# Designing a nanobody against a Sporichthya Dabb family protein

The target, a Dabb family protein from Sporichthya: MSGFRHVVMFRWQPEATAEQREAAISALGRLKEEVADLGRLSVGLDAGLAEGNADVVVVGDFPNSEAYLAYQSDPRHTKVVTEYLRPIIAERVALQYEL

The starting nanobody, numbered sequentially along its chain: QVKLQESGGGLVQPGESLTLSCAVSVRSISNFDLGWYRQAPGKQREMVASITASGSIIYLDSVKGRFTVSRDNTKNTVKLQMNSLKPEDTAIYYCNAWPPGGRVLRNYWGQGTQVTVSS

This is the structural model for those sequences.
């Protein structure tokens, strides 16, 4: 369906509690449903198979780059990022590419 | 290395105002997303106000209408005007700067400034 993909991976701060991590994952699950008009999100937790891996991946599939940019600037997305993620993220890396 | 320094905290009475300021040690903040967070004793740090590089603003519901965030890209500062302060606003307030791009980054925080609203 979508011709454009966004991938972001992040690692929690050591101080992030289980409750904070769970709240962040739950918030991403709600965001997935709320922005379904813009694209399809999936959230994955690291399987623990290698030391040094990121903790979480979010993959977003969109029809095109314009839909991704609309998602990136959407207040629903920005609220999740600022309230739930940025306080407890130590590191992140992201890219986007055409399918 | 990005350094953030908050100022403007203090002890006030309910209903009074304070202005917090944060100086960001970079060439330009124009591409950063900036924000104010707070942490009361025994509580988790919570977002108070966020202002993106493009100028989009989000507030915590309980401060909406009372607090105003602004940025000055010329002076590399972000400010939080806090009006009608309440005892529940008592907390350490932290400035946050989120750098642009998709690189592996460290999230940048100031050391915080104490705001105490007497009960």
């Amino acid at each position: 369906m979508s011709g454009f993909r966004h991938v972001v991976m992040f690692r929690w701060q050591p101080e992030a509690t289980a409750e904070q991590r769970e709240a962040a994952i739950s918030a991403l699950g709600r965001l997935k449903e709320e922005v379904a008009d813009l694209g399809r999100l999936s959230v994955g937790l690291d399987a623990g198979l290698a030391e040094g891996n990121a903790d979480v991946v979010v993959v977003g599939d969109f029809p095109n780059s314009e839909a991704y940019l609309a998602y990136q600037s959407d207040p629903r997305h920005t609220k999740v990022v600022t309230e739930y993620l940025r306080p407890i993220i130590a590191e992140r890396v992201a890219l986007q590419y055409e399918l | 290395q990005v350094k953030l320094q908050e100022s403007g905290g203090g002890l006030v009475q309910p209903g009074e105002s304070l202005t917090l300021s944060c100086a960001v040690s970079v060439r330009s903040i124009s591409n950063f997303d900036l924000g104010w967070y707070r942490q009361a004793p025994g509580k988790q740090r919570e977002m108070v106000a966020s202002i993106t590089a493009s100028g989009s603003i989000i507030y915590l519901d309980s401060v909406k209408g009372r607090f105003t965030v602004s940025r000055d890209n010329t002076k590399n500062t972000v400010k939080l005007q806090m009006n009608s302060l309440k005892p529940e606003d008592t907390a350490i307030y932290y400035c946050n700067a989120w750098p642009p791009g998709g690189r592996v980054l460290r999230n940048y925080w100031g050391q915080g400034t104490q705001v105490t609203v007497s009960s």

All structures and binding effects described here are computed predictions, not experimental observations.

## The CDR3 loop and its neighbours

What does S50->P/G101->Y/V104->T do to the starting nanobody?

Prediction: The mutant is predicted to bind worse. In CDR2, P50 rests against target T82 as serine did. In CDR3, Y101 finds no steady partner, and T104 lies against target E91. The backbone hydrogen bond to target R92 shifts from binder V104 to L105, while binder G102 loses its bond to target A94. This slippage along the target's strand may outweigh a new framework hydrogen bond from Q44 to target Q20.

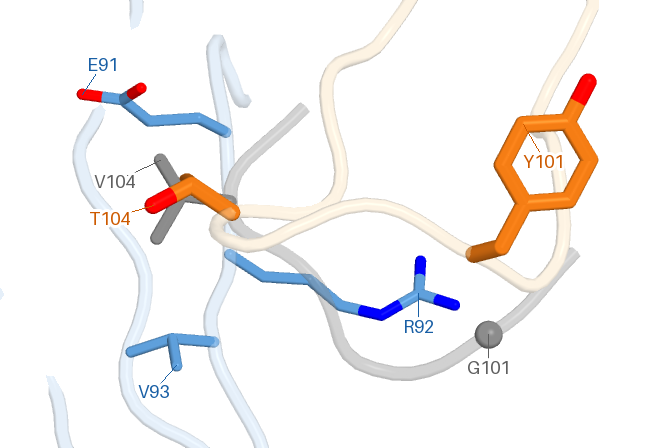
V104->T and G101->Y near target E91, R92 and V93, with old side chains gray, new ones orange and target residues blue. Throughout, dashed lines are the polar contacts of just the one model drawn; the text goes by what most predictions agree on, which may be fewer bonds.

The parent sequence, meaning the best design so far, is still the starting one. How does I58->Y/W98->F/G102->A compare?

Prediction: It is predicted to bind much more weakly, with no reliable placement on the target. All the replaced residues make contacts in the parent sequence: I58 with target T78 and K79, W98 with target R86, I89 and R92, and G102 with the target A94 backbone. Any of the mutations could be responsible.

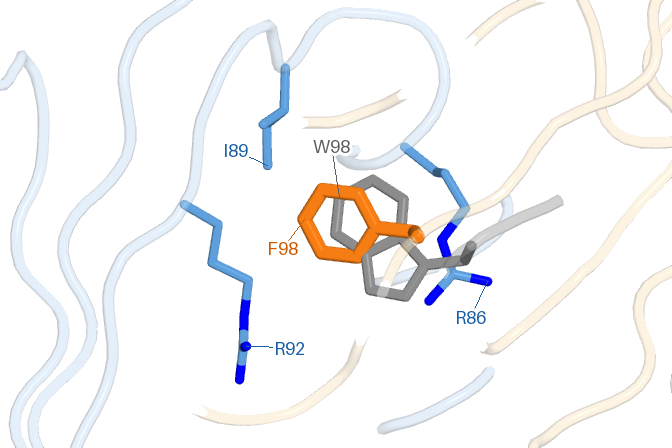
W98->F beside target R86, I89 and R92.

What follows from P99->K/G102->S in CDR3?

Prediction: The pair is predicted to diminish binding sharply, and the pose becomes uncertain. P99 has no steady contact to lose, while G102 bonds to target A94 through its backbone. Proline restricts a backbone and glycine permits unusual turns, so the loop's shape may be what suffers.

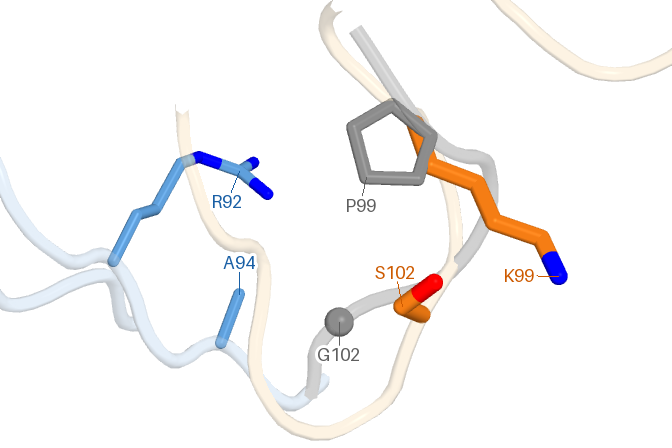
G102->S and P99->K near target R92 and A94.

How does W98->F/P100->A/L105->A fare in the same loop?

Prediction: This mutant is predicted to bind better and becomes the parent sequence. F98 covers target R86, I89 and R92 as tryptophan did, so a smaller ring seems sufficient. A100 grazes target R92, and A105 pairs with that residue's backbone, replacing the strand bonds made by binder G102 and V104. Binder Y37 and N96 now lean on target R86, and N107 gains a hydrogen bond to the target I89 backbone. The loop appears to reseat, though no single mutation can take the credit.

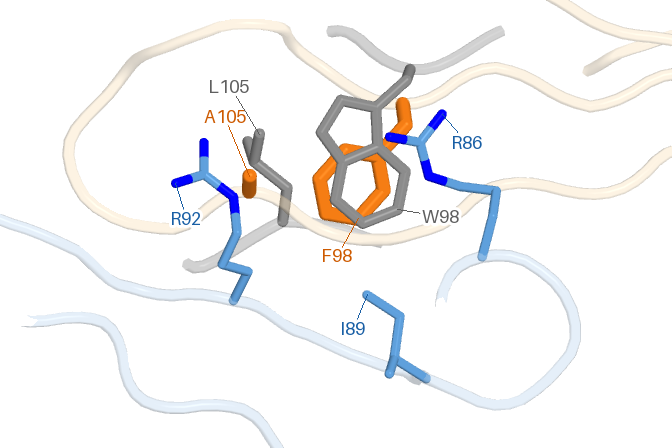
W98->F and L105->A with target R86, I89 and R92.

## Around target T82 and R86

What is the effect of I58->M/N96->H/A100->G/G101->M?

Prediction: The mutant is predicted to bind far worse, and its position is unresolved. In the parent sequence, I58 touches target T78 and N96 touches target R86, while A100 and G101 only brush target R92. A histidine ring might crowd the target arginine, but the contacts cannot single out a cause.

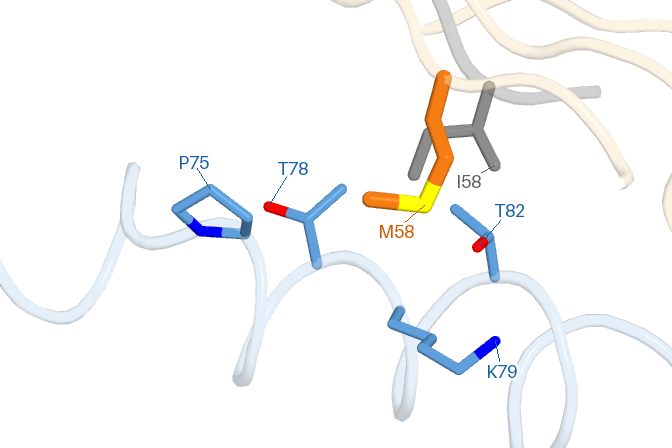
I58->M near target P75, T78, K79 and T82.

And S50->T/N96->A/R103->K/R106->K?

Prediction: These mutations are predicted to diminish binding greatly. T50 keeps its contact with target T82, and K103 remains peripheral. However, A96 no longer reaches target R86, K106 loses the salt bridge that arginine makes with target E91, and binder F98 slips off target I89 and R92. Keeping a positive charge at binder position 106 does not, here, preserve the ion pair.

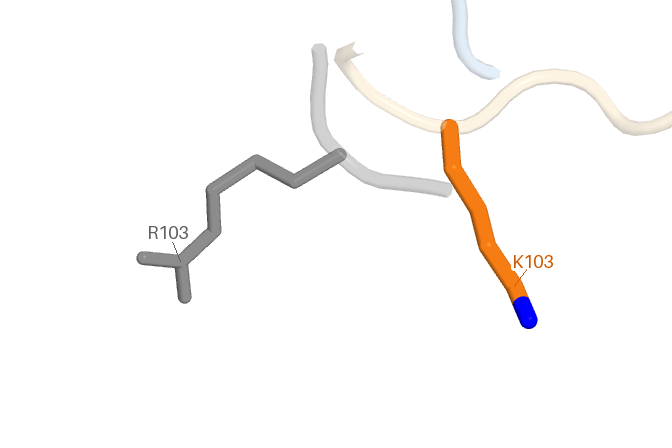
R103->K, with no target residue close enough to be drawn.

## CDR3 against target residues 86 to 94

What happens with R106->K/N107->Y?

Prediction: The nanobody is predicted to bind far more weakly, without a dependable pose. Besides altering the partner of target E91, the mutant removes N107, whose small amide hydrogen-bonds to the backbone of target R86 and I89. A tyrosine ring probably cannot reproduce that geometry.

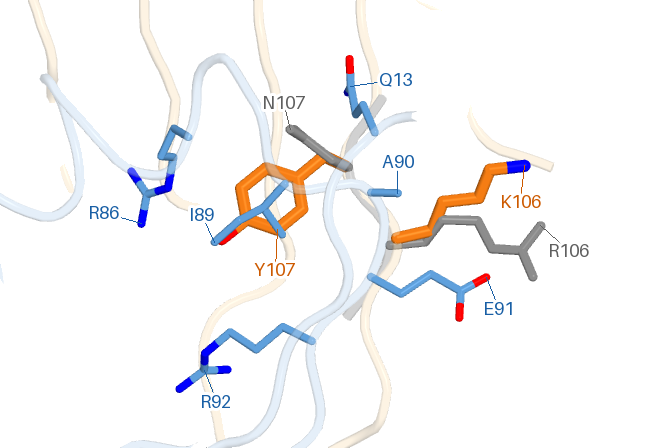
N107->Y and R106->K among target Q13, R86, I89, A90, E91 and R92.

How does I57->T/V104->I/A105->P compare with the parent sequence?

Prediction: It is predicted to bind much worse. Position 57 in CDR2 makes no steady contact either way, I104 lies on target V93 as valine did, and P105 retains a backbone bond to target R92. Binder N107 stops packing against target A90, but that hardly explains so large a drop. Proline may strain the loop.

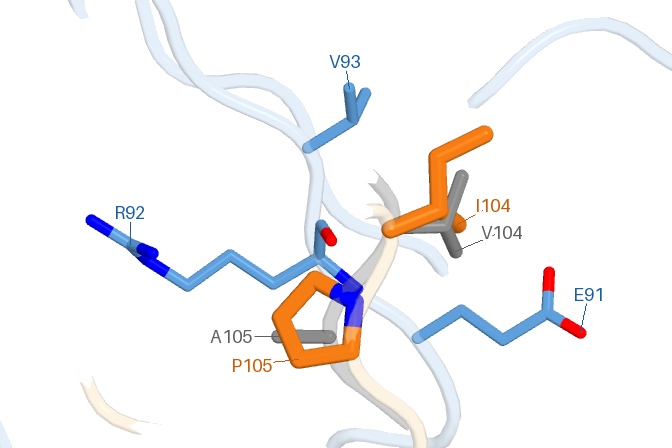
A105->P and V104->I along target E91, R92 and V93.

What does F98->E/A100->Y/A105->M do?

Prediction: It is predicted to diminish binding severely. E98 forms salt bridges with target R86 and R92, Y100 hydrogen-bonds to target Q72, and M105 adds packing on target R92 and V93. Yet the aromatic cover over target R86, I89 and R92 disappears, and binder R106 and N107 lose packing too. Burying a charge costs favorable interactions with water, so the new salt bridges may be a poor exchange for the ring.

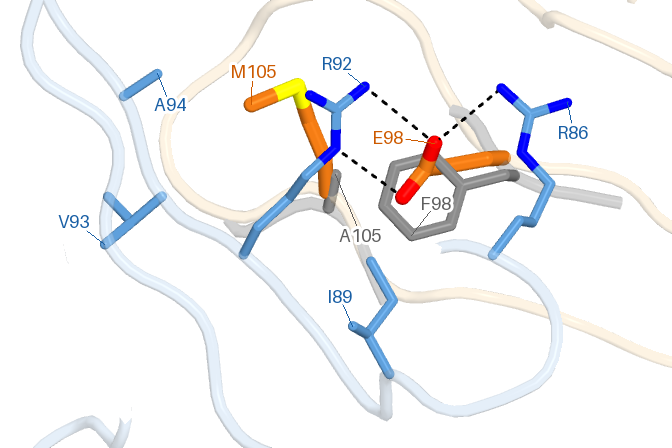
A105->M and F98->E with target R86, I89, R92, V93 and A94.

How does the nanobody respond to D33->W/N96->W/N107->W?

Prediction: It is predicted to bind far worse, and no trustworthy complex emerges. D33 in CDR1, N96 and N107 all meet target R86, through a salt bridge, packing and a hydrogen bond to its backbone, respectively. Tryptophans probably overfill this polar site.

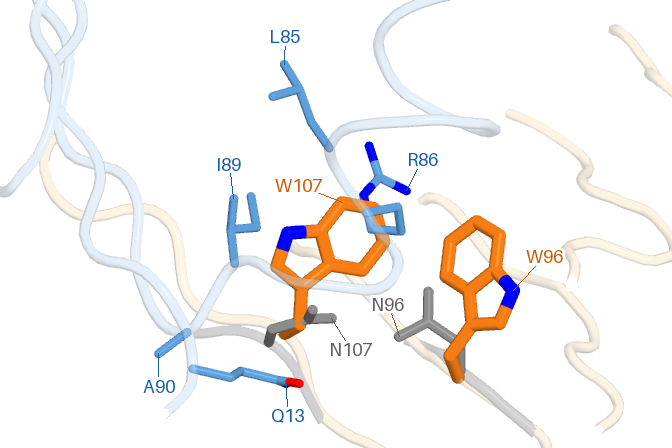
N107->W and N96->W laid onto the parent sequence's pose, near target Q13, L85, R86, I89 and A90.

What about N96->E/G101->E?

Prediction: This mutant is predicted to bind more weakly. E96 gains a salt bridge to target R86, and the E101 backbone bonds to target R92. Meanwhile, binder A105 loses its backbone pairing with target R92, and framework Y37 and Q44 lose packing on target R86 and Q20. Again, an added ion pair seems not to repay the disturbance around it.

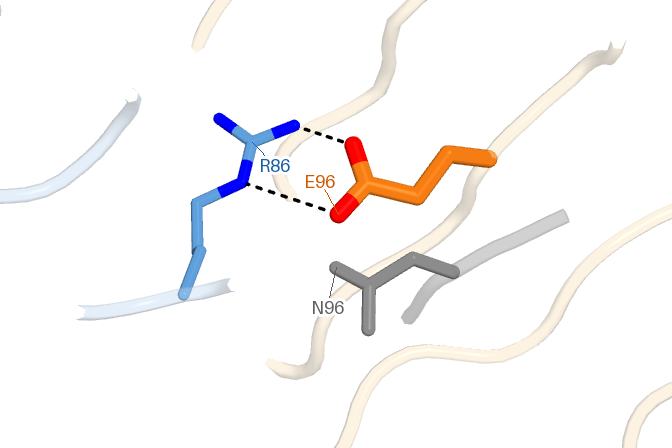
N96->E beside target R86.

What results from F98->I/A105->V/R106->K/N107->L?

Prediction: The set is predicted to diminish binding drastically, leaving no clear docking position. It removes the ring lying over target R86, I89 and R92, changes the partner of target E91, and puts a branched residue at the strand pairing. L107 also lacks asparagine's hydrogen-bonding side chain. Their separate costs are unknown.

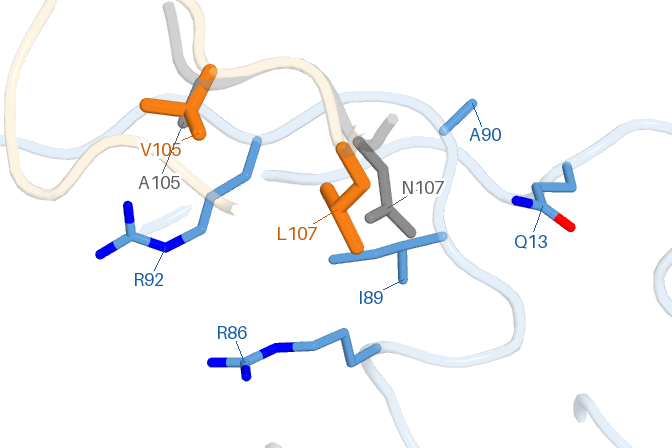
N107->L and A105->V near target Q13, R86, I89, A90 and R92.

How does A105->L/N107->L fare?

Prediction: It is predicted to bind much more weakly, again with an uncertain pose. The starting nanobody docks with leucine at position 105, so suspicion falls mainly on N107->L. Leucine is close to asparagine in size but cannot satisfy the backbone groups of target R86 and I89.

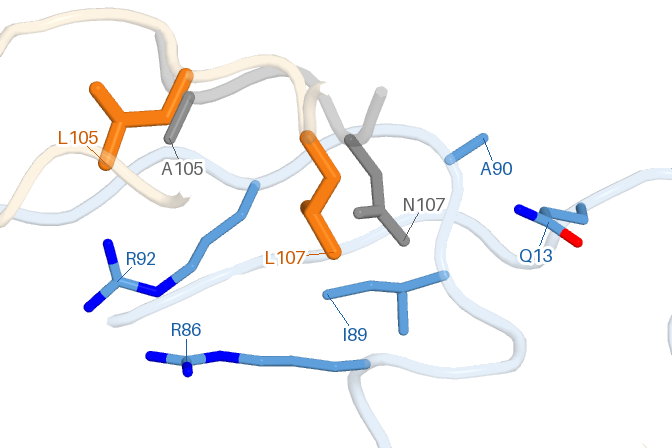
N107->L and A105->L near target Q13, R86, I89, A90 and R92.

What does S30->I/P99->S/G101->L/A105->P bring?

Prediction: The mutant is predicted to bind far worse and cannot be placed with confidence. In the parent sequence, S30 in CDR1 has no steady contact, P99 and G101 skim target R92, and A105 pairs with its backbone. Removing one proline and adding another could reshape CDR3.

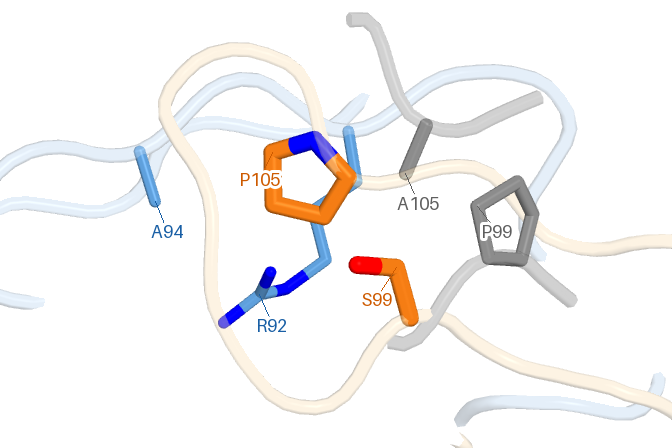
A105->P and P99->S near target R92 and A94.

## CDR2 and the helix carrying target T78

What is the outcome of T52->F/I58->E?

Prediction: The pair is predicted to boost binding and is carried into the parent sequence. T52 scarcely reaches target T78, whereas F52 packs against both T78 and T82. E58 keeps isoleucine's contact with target T78, packs on target K79, and hydrogen-bonds to both threonines and the K79 backbone. Threonine offers a methyl group and a hydroxyl, which may explain why a ring and a carboxylate together suit this helix.

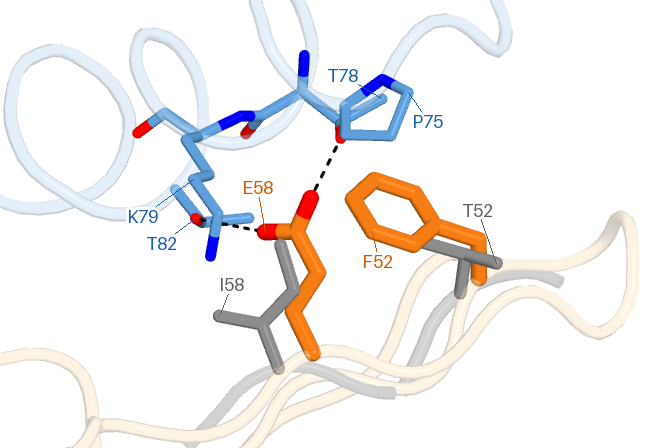
I58->E and T52->F facing target P75, T78, K79 and T82.

How does F52->H/E58->D/N96->Y/F98->Y compare?

Prediction: It is predicted to bind far more weakly, with no convincing pose. H52 is more polar than the ring on the target threonines, and the shorter D58 may not reach their hydroxyls. Y96 and Y98 both add bulk near target R86. Each is a plausible cause, and none is tested alone.

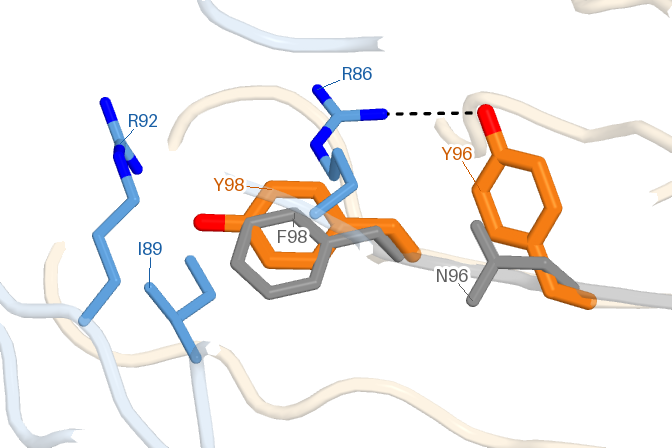
F98->Y and N96->Y with target R86, I89 and R92.

## The tip of CDR3

What does S30->I/G102->A/V104->I change?

Prediction: The mutant is predicted to bind about as well as the parent sequence, which is retained. I30 makes no steady contact, position 102 trades a glancing touch on target A94 for one on R92, and I104 sits on target V93 as valine did. These positions appear to tolerate modest changes.

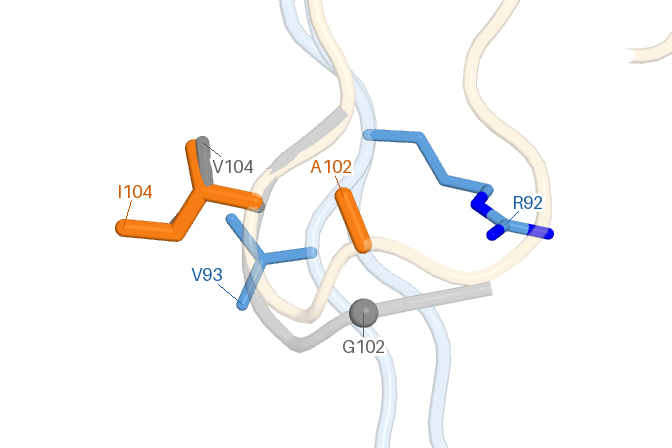
V104->I and G102->A near target R92 and V93.

What is the effect of I57->T/G101->L/V104->I/A105->G?

Prediction: This mutant is predicted to bind more tightly and becomes the parent sequence. L101 reaches target Q72, I104 spans target V93 and A94, and G105 keeps the backbone pairing with target R92, while T57 still has no steady partner. Binder S50 and N96 gain hydrogen bonds to target R86, and the binder R103 backbone gains one to target R92. The salt bridges from binder D33 to target R86 and from binder R106 to target E91 disappear.

Glycine's flexibility may let the loop settle, though credit is shared. I57->T, G101->L and V104->I all occur in earlier unfavorable mutants that also carry A105->P, which casts further suspicion on that proline.

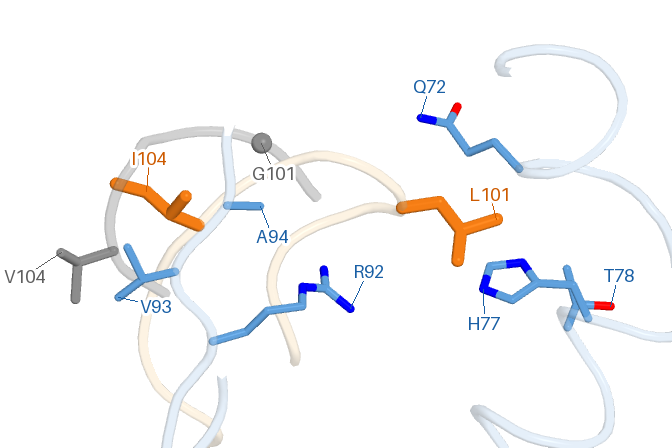
V104->I and G101->L among target Q72, H77, T78, R92, V93 and A94.

## What this target wants from a binder

The best design overall is predicted to bind far better than the starting nanobody, with a confidently modelled interface: QVKLQESGGGLVQPGESLTLSCAVSVRSISNFDLGWYRQAPGKQREMVASIFASGSTEYLDSVKGRFTVSRDNTKNTVKLQMNSLKPEDTAIYYCNAFPALGRIGRNYWGQGTQVTVSS

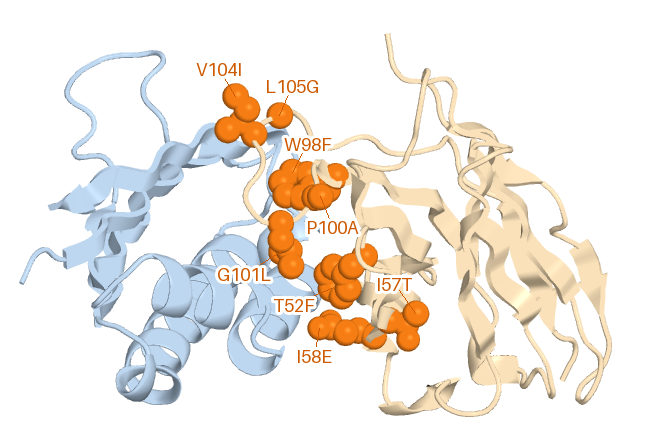
The final complex, with the target pale blue, the binder pale orange and side chains that differ from the start as orange spheres.

On the target's T78 to T82 helix, the predictions favor an aromatic ring at binder position 52 together with a glutamate at 58. Framework Y37, M47 and W109 support the interface around target T82, E83 and P87, and Q44 meets target Q20.

Around target R86, they favor compact polar residues at binder positions 50 and 96, phenylalanine at 98 to cover target R86, I89 and R92, and asparagine at 107 to bond to the target backbone. Every mutant replacing N96 or N107 is predicted to bind worse, although each carries other mutations too.

Along the target's A90 to A94 strand, they favor backbone hydrogen bonds to R92, with alanine or glycine at binder position 105, a branched hydrophobic residue at 104, and leucine at 101 reaching target Q72.

The predictions argue against bulky residues at binder positions 96 and 107, proline at 105, the loss of P99, and salt bridges gained at the expense of packing or backbone pairing.